Antibody variants against a Helicobacter methionine--tRNA ligase subunit

Our target is the beta subunit of methionine--tRNA ligase from Helicobacter, or possibly one domain of it. The site is a patch of strands and loops that mixes lysines, small polar residues and hydrophobic side chains.

Here is the target: MGFLPKSFKQEQKRLKIEDFSKLEIRVGTVIKAEKVPKSSKLLCLQVDFGLETRQILSGIAKYYKPEELIGKQVCALVNLEPKKMLGLESEGMILTAGGVNHLKLIAPIGHINNGAHIE

And here is the starting antibody Fv: VH: EVQLVESGGGLVQPGRSLRLSCTASGFTFSDYSMSWVRQAPGKGLEWVAEIKNKKENYHTEYAESVKGRFTISRDDSKSIVYLQMNSLRTEDTALYYCTRVDTLLHPDYHFYTKAMAVWGKGTTVTVSS VL: DIQMTQSPSSVSASVGDRVTITCRASQSVEIDLNWYQQKPGKAPKLLIYAGSQRHSGVPSRFSGSGSGTDFTLTISSLQPEDFASYFCQQSNSDRYTFGGGTKVEME

In silico complex, binder last:
């Protein structure tokens, strides 16, 4: 399609490849998942990245039940500063697509070792 | 340019009705929830009503203080949101703001928060004998 | 409805001061807490959303923190244009509520 909506045509900031290289995105396996108490939005995930396991909070509770995530691979940004919410620490950000109505987790198409770097 | 322009305010007697309009421009109106927020003279902000966007089936919510008396509606073809105010009381006297409610992403946790990102200048309603 | 208690109701401060405003919810609002700035005679302006995220164009001297019931807005070094009223607002429920406001005045 050759024409874009007005909002889509606003000028985009351009990045250098060095900016992308600052991100550390890795594949991990969800080994534990629970709803965060008193939260309608958050799951607390334990994600195995091979050399380490991290706790990551993710706002996916309305889209995924905890039990369906166990054993699934996900992609996570792991070099963010840790954040604390509702008394729980989060050491990464799970990648998603599709926005509020159709949120989907991002995963490798096939199985790969935990900790695999995404480039 | 994103704009919200309110109209229809004025001086009315208690028990009468008034209809406010808010004309939106510069964005895809049907993608956004819209709210009314009022501010009595010298007072704080009070949310009044919201109408959700098309994807949320235009669901409405009202503050308890106006429920049953006020009706929010919208016309997406004209990019207008309305507030029909019936059985007006002196305590409804306020500056009424139209707001665009954005669904904003919290990047660290991949969830969304609603916030009133765009405000009009407001239209004044005075309910007095 | 969720009650939002904001304190202080007013503060007198000088340019360069650190100003801290608190907001407490009667029940958890998770991180669905927004901050607005309103200058006299003007419409409110969104400052912080989701507890801590600066809206576009908001200077870095404004920061928000907290989750659950207790939230803080901090202005690290007050500027002349920051004398205004500040309101917190929860959007966790479908029926939004605002705090009572904090007026930041020149000493």
């Amino acid at each position: 399609m050759g024409f874009l909506p007005k909002s889509f045509k606003q000028e985009q900031k351009r990045l250098k490849i060095e900016d992308f290289s600052k991100l550390e995105i890795r594949v991990g396996t969800v080994i534990k998942a629970e709803k965060v108490p008193k939260s309608s939005k958050l799951l607390c995930l334990q994600v195995d990245f091979g050399l380490e396991t991290r706790q990551i909070l993710s706002g996916i509770a309305k889209y995924y039940k905890p039990e369906e995530l166990i054993g699934k691979q996900v992609c996570a940004l792991v070099n963010l500063e840790p954040k604390k919410m509702l008394g729980l620490e989060s050491e990464g950000m799970i990648l998603t697509a599709g926005g509020v109505n159709h949120l989907k987790l991002i995963a490798p198409i096939g199985h790969i070792n935990n900790g695999a770097h995404i480039e | 340019e994103v704009q919200l322009v309110e109209s229809g305010g004025g001086l009315v007697q208690p028990g009468r009705s008034l209809r406010l309009s808010c004309t939106a421009s510069g964005f895809t109106f049907s993608d956004y929830s819209m709210s009314w927020v009022r501010q009595a003279p010298g007072k704080g902000l009070e949310w009044v009503a919201e109408i959700k966007n098309k994807k949320e089936n235009y669901h409405t919510e009202y503050a308890e203080s106006v429920k049953g008396r006020f009706t929010i509606s919208r016309d997406d073809s004209k990019s207008i949101v309305y507030l029909q105010m019936n059985s007006l009381r002196t305590e409804d006297t306020a500056l009424y703001y139209c707001t665009r409610v954005d669904t904003l992403l919290h990047p660290d946790y991949h969830f969304y928060t609603k916030a009133m990102a765009v405000w009009g200048k407001g239209t004044t309603v005075t309910v007095s004998s | 409805d969720i009650q939002m208690t904001q304190s202080p109701s007013s503060v007198s401060a000088s340019v360069g001061d650190r100003v801290t405003i608190t907001c407490r919810a009667s029940q958890s609002v998770e991180i669905d807490l927004n901050w607005y700035q309103q200058k006299p005679g003007k419409a409110p302006k969104l400052l912080i959303y989701a507890g801590s995220q600066r809206h576009s164009g908001v200077p870095s001297r404004f920061s928000g923190s907290g989750s659950g019931t207790d939230f803080t807005l901090t202005i690290s070094s007050l500027q002349p244009e920051d004398f205004a009223s500040y309101f917190c607002q929860q959007s966790n429920s479908d029926r939004y509520t605002f705090g009572g406001g904090t007026k930041v005045e020149m000493e």

Numbering runs sequentially along each chain. Antibody residues are marked heavy or light, and the rest belong to the target. All structures and binding effects here are a prediction model's informed guesses, not measurements.

At the outset, heavy CDR-H3 supplies most of the contacts, touching K41, G59, K83, M93 through T96, and V100, among others. Light CDR-L1 meets S39, S40, K41 and M85. We compare each variant with the baseline, meaning the best design so far.

We begin in CDR-H3, where heavy H110->Q has essentially no predicted effect on binding. Glutamine keeps histidine's hydrogen bonds to T96 and the I94 backbone and still rests against M93. Packing with L95 and T96 goes, while heavy K55 picks up N101. We keep histidine.

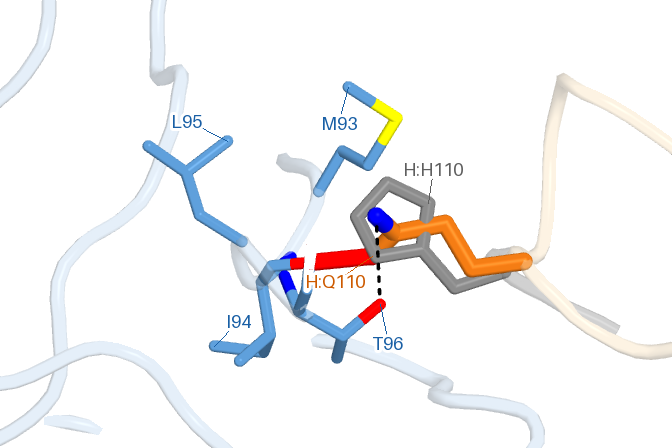
Heavy H110->Q, with the old side chain gray, the new one orange, and target residues M93 through T96 blue. Each close-up shows one of several predicted models, with close polar atoms joined by dashes; the description keeps to bonds found in a majority of the models.

Heavy Y112->H is worth a look, because it hardly moves predicted binding. The smaller ring loses G99 but still touches V100, and its backbone still hydrogen bonds to K41, which may be enough here. The baseline stands.

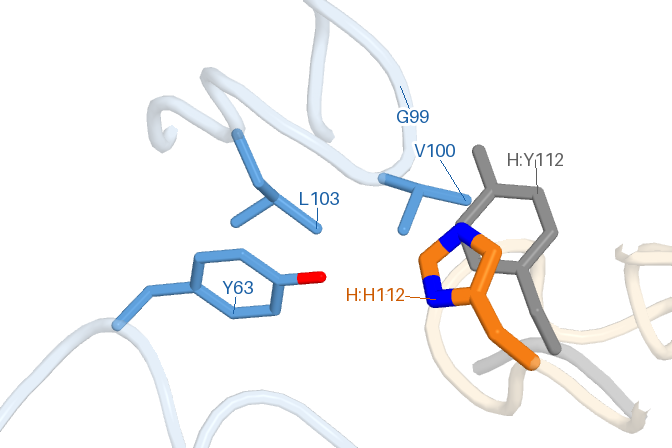
Heavy Y112->H beside Y63, G99, V100 and L103.

The model says heavy H110->R leaves the interface about as strong as before. Yet arginine retains only the M93 contact, and heavy Y109 lets go of K83. Perhaps histidine's hydrogen bonds bring little net benefit. We leave this substitution behind.

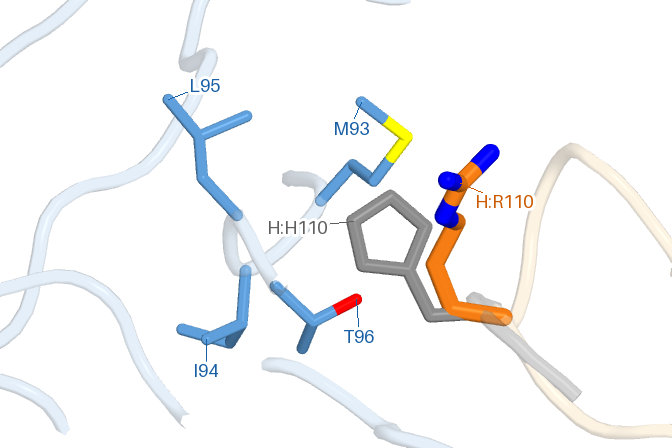
Heavy H110->R beside M93 through T96.

Grafting light D32->Y onto the baseline loosens its predicted grip. This CDR-L1 aspartate forms a salt bridge with K41, which a bulky, neutral tyrosine cannot do. That is a plausible cause, but the variant cannot be placed reliably, so its contacts are unknown. Aspartate stays.

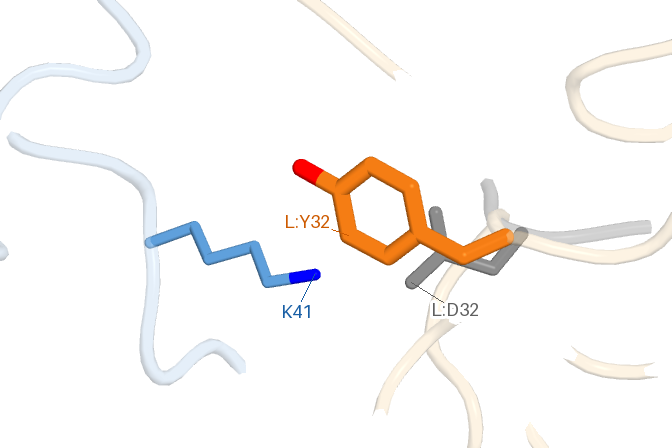
Light D32->Y with K41.

Next door, light I31->R weakens predicted binding. Isoleucine lies against M85, a hydrophobic partner that probably suits a long, charged arginine poorly. Again the modelled arrangement is too uncertain to interpret, and we keep isoleucine.

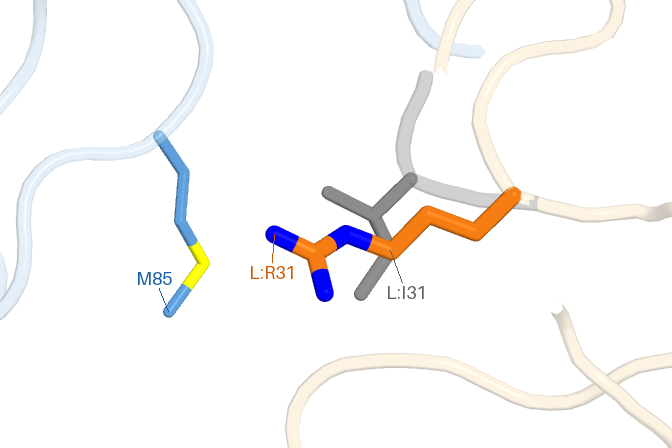
Light I31->R with M85.

Back in CDR-H3, heavy D108->Q deserves a look, because it improves computed binding. Aspartate leans on K83 and forms a salt bridge with it, whereas glutamine settles against L80. An exposed salt bridge can be worth little in water, and a longer, neutral side chain may be easier to bury. Although heavy Y109 loses K83 and heavy F111 loses G59 and M85, this becomes our baseline.

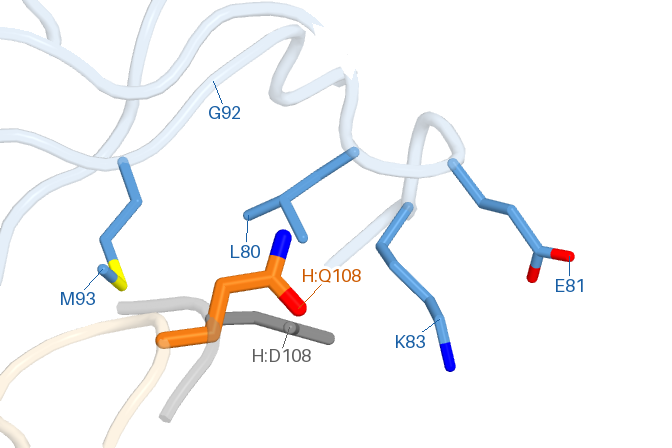
Heavy D108->Q among L80, E81, K83, G92 and M93.

According to the model, heavy Y112->F weakens the interface. In the current baseline, tyrosine also hydrogen bonds to the V100 backbone. Phenylalanine keeps the contacts with K41, G99 and V100 but, having no hydroxyl, loses that bond, which likely explains the drop. The earlier histidine was compared with a design that lacked the bond anyway. Tyrosine stays.

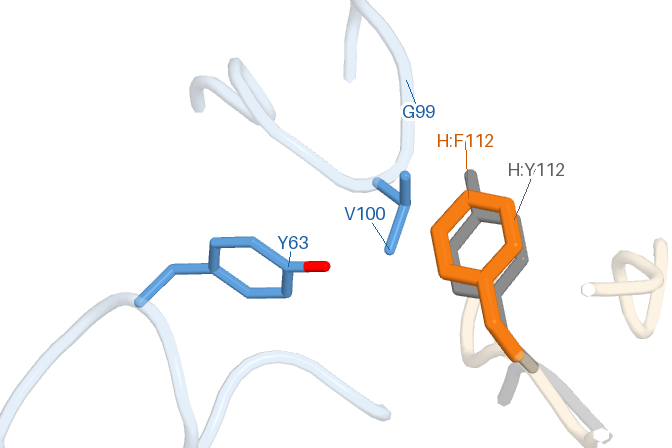
Heavy Y112->F beside Y63, G99 and V100.

Putting heavy F111->Y into the baseline greatly improves its predicted grip. Both rings sit against K41 and L42, and tyrosine also reaches M85. The hydroxyl's extra reach may improve the fit, though so modest a change in contacts hardly explains so large a gain. We carry it forward.

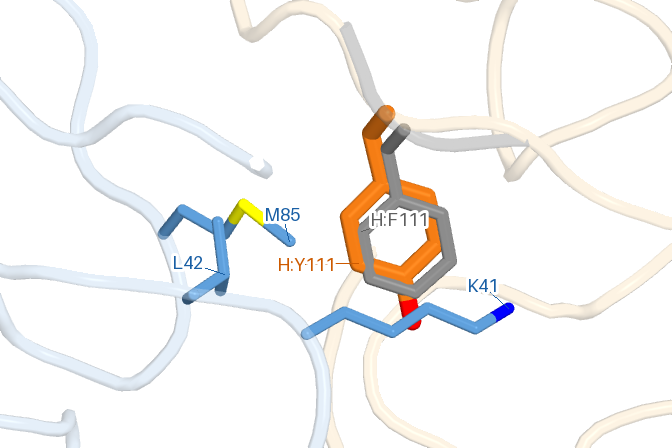
Heavy F111->Y among K41, L42 and M85.

In the next step, light I31->W sharply weakens predicted binding. Tryptophan still touches M85, but heavy Y109 shifts from M85 to S90, and light S67, in the framework, loses its hydrogen bond to the L86 backbone. The large ring seems to disturb its surroundings, so we retain isoleucine.

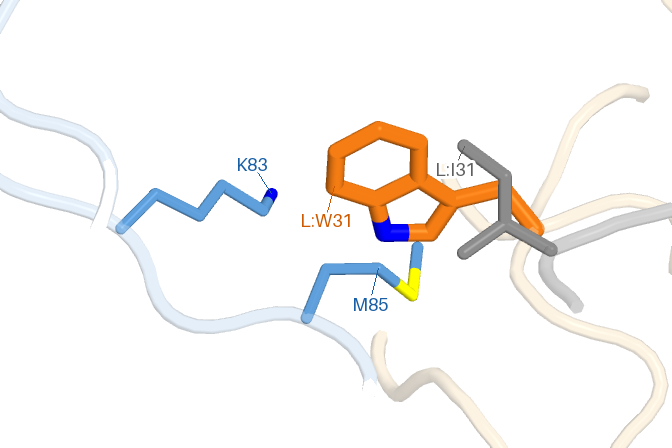
Light I31->W beside K83 and M85.

Heavy F27->N, in CDR-H1, is worth a moment, because predicted binding barely moves despite the very different chemistry. Neither residue makes lasting contact with the target, which is presumably why. The baseline is unchanged.

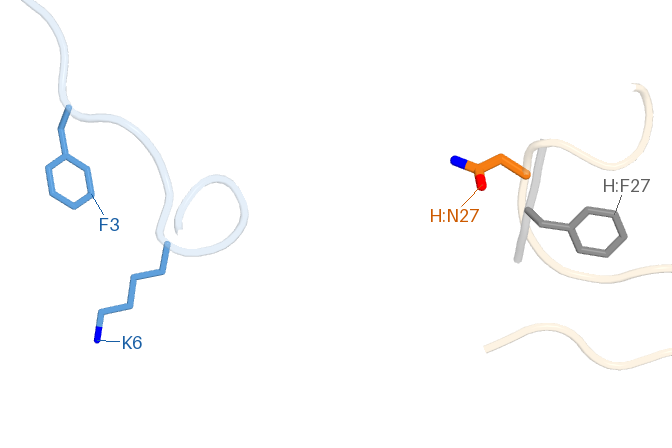
Heavy F27->N with target residues F3 and K6.

The model says heavy H110->N strengthens the interface by a wide margin. Asparagine keeps the hydrogen bond to the I94 backbone, trades the one to T96 for one to S58, and nestles against I94 instead of T96. Since glutamine and arginine brought no gain, the shorter amide probably has the reach this polar spot favors. Heavy Y111 loses M85 along the way, and this is our new baseline.

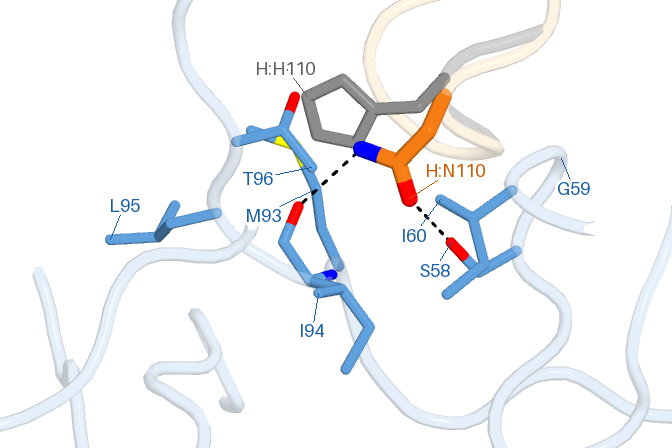
Heavy H110->N among S58 through I60 and M93 through T96.

Grafting heavy Y109->V onto that baseline leaves its expected grip about the same. Valine gives up L57 but keeps M85 and the backbone-to-backbone hydrogen bond with G59. The main chain and a modest hydrophobic group may be all that is needed. We stay with tyrosine.

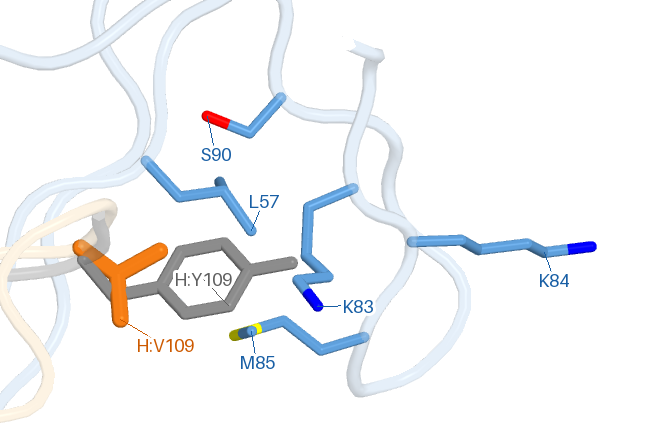
Heavy Y109->V among L57, K83, K84, M85 and S90.

Heavy Y112->M weakens modelled binding. Methionine preserves the backbone bond to K41 and still touches V100, but loses G99 and, like phenylalanine, the hydrogen bond to the V100 backbone. A new bond from heavy N110 to T96 apparently fails to compensate, so tyrosine remains.

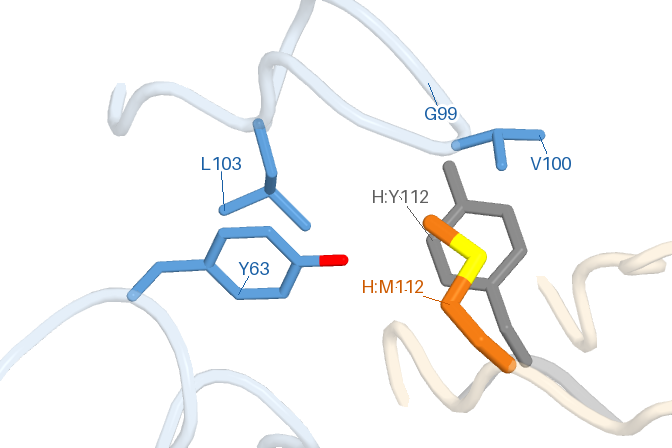
Heavy Y112->M beside Y63, G99, V100 and L103.

Heavy K55->N, in CDR-H2, merits a look, because it leaves predicted binding roughly where it is. Lysine rests against N101, while asparagine hydrogen bonds to it. That looks like an even trade, and we keep lysine.

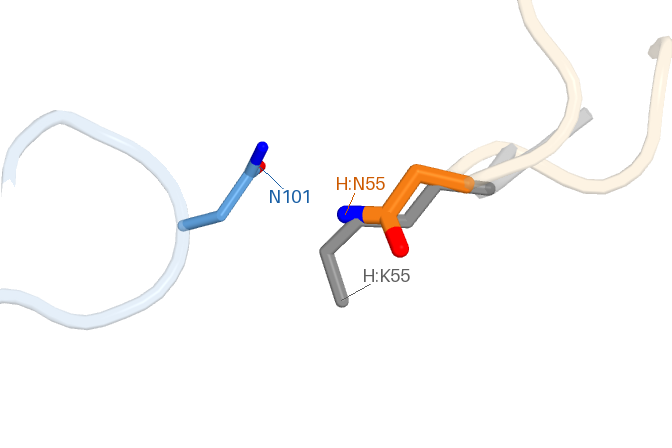
Heavy K55->N beside N101.

The model finds that heavy Q108->P weakens the interface. Proline gives up L80 and only grazes L57, G92 and M93. Heavy Y109 gains a hydrogen bond to the K84 backbone and heavy Y111 regains M85, but the lost packing, or proline's constraint on the loop, may cost more. Glutamine stays.

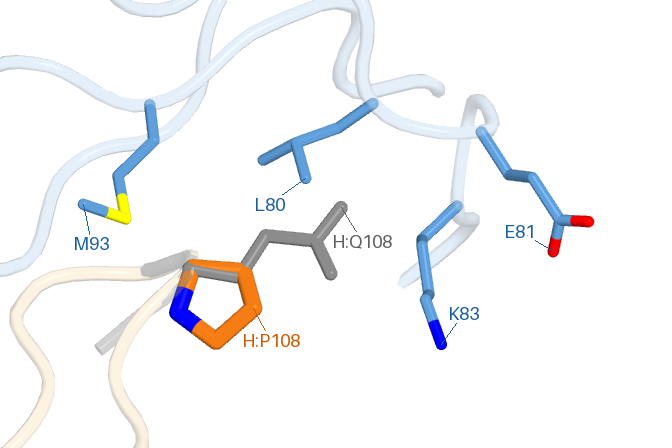
Heavy Q108->P among L80, E81, K83 and M93.

The best design overall therefore carries heavy D108->Q, heavy H110->N and heavy F111->Y, and is predicted to bind far better than the start.

Here is its sequence: VH: EVQLVESGGGLVQPGRSLRLSCTASGFTFSDYSMSWVRQAPGKGLEWVAEIKNKKENYHTEYAESVKGRFTISRDDSKSIVYLQMNSLRTEDTALYYCTRVDTLLHPQYNYYTKAMAVWGKGTTVTVSS VL: DIQMTQSPSSVSASVGDRVTITCRASQSVEIDLNWYQQKPGKAPKLLIYAGSQRHSGVPSRFSGSGSGTDFTLTISSLQPEDFASYFCQQSNSDRYTFGGGTKVEME

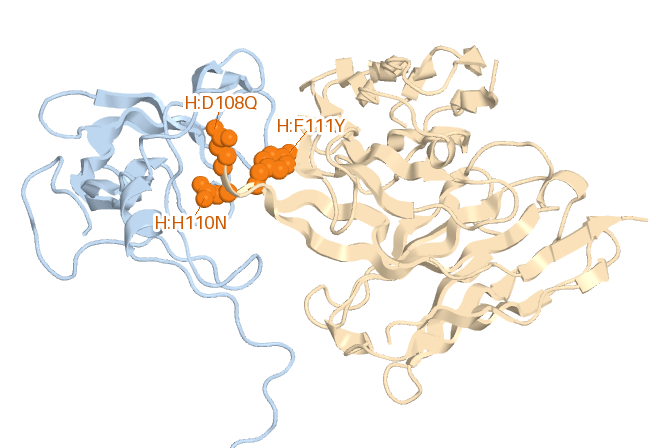
The final complex, with the target pale blue, the antibody pale orange, and side chains that differ from the start as orange spheres.

So what does this target want? The predictions favor an interface carried by CDR-H3, with a neutral glutamine at heavy 108 against L80 and a short amide at heavy 110 linking S58 to the I94 backbone. They favor tyrosine at heavy 111, against K41 and L42, and at heavy 112, where it can hydrogen bond to the V100 backbone. Heavy 109, whose backbone pairs with G59, tolerates a smaller hydrophobic residue, and heavy 27 and heavy 55 each accept asparagine.

On the light chain, they favor a compact hydrophobic residue at 31 against M85 and an aspartate at 32 facing K41. They argue against long charged or bulky side chains at light 31, an aromatic in place of the acid at light 32, proline at heavy 108, and side chains at heavy 112 that cannot donate a hydrogen bond.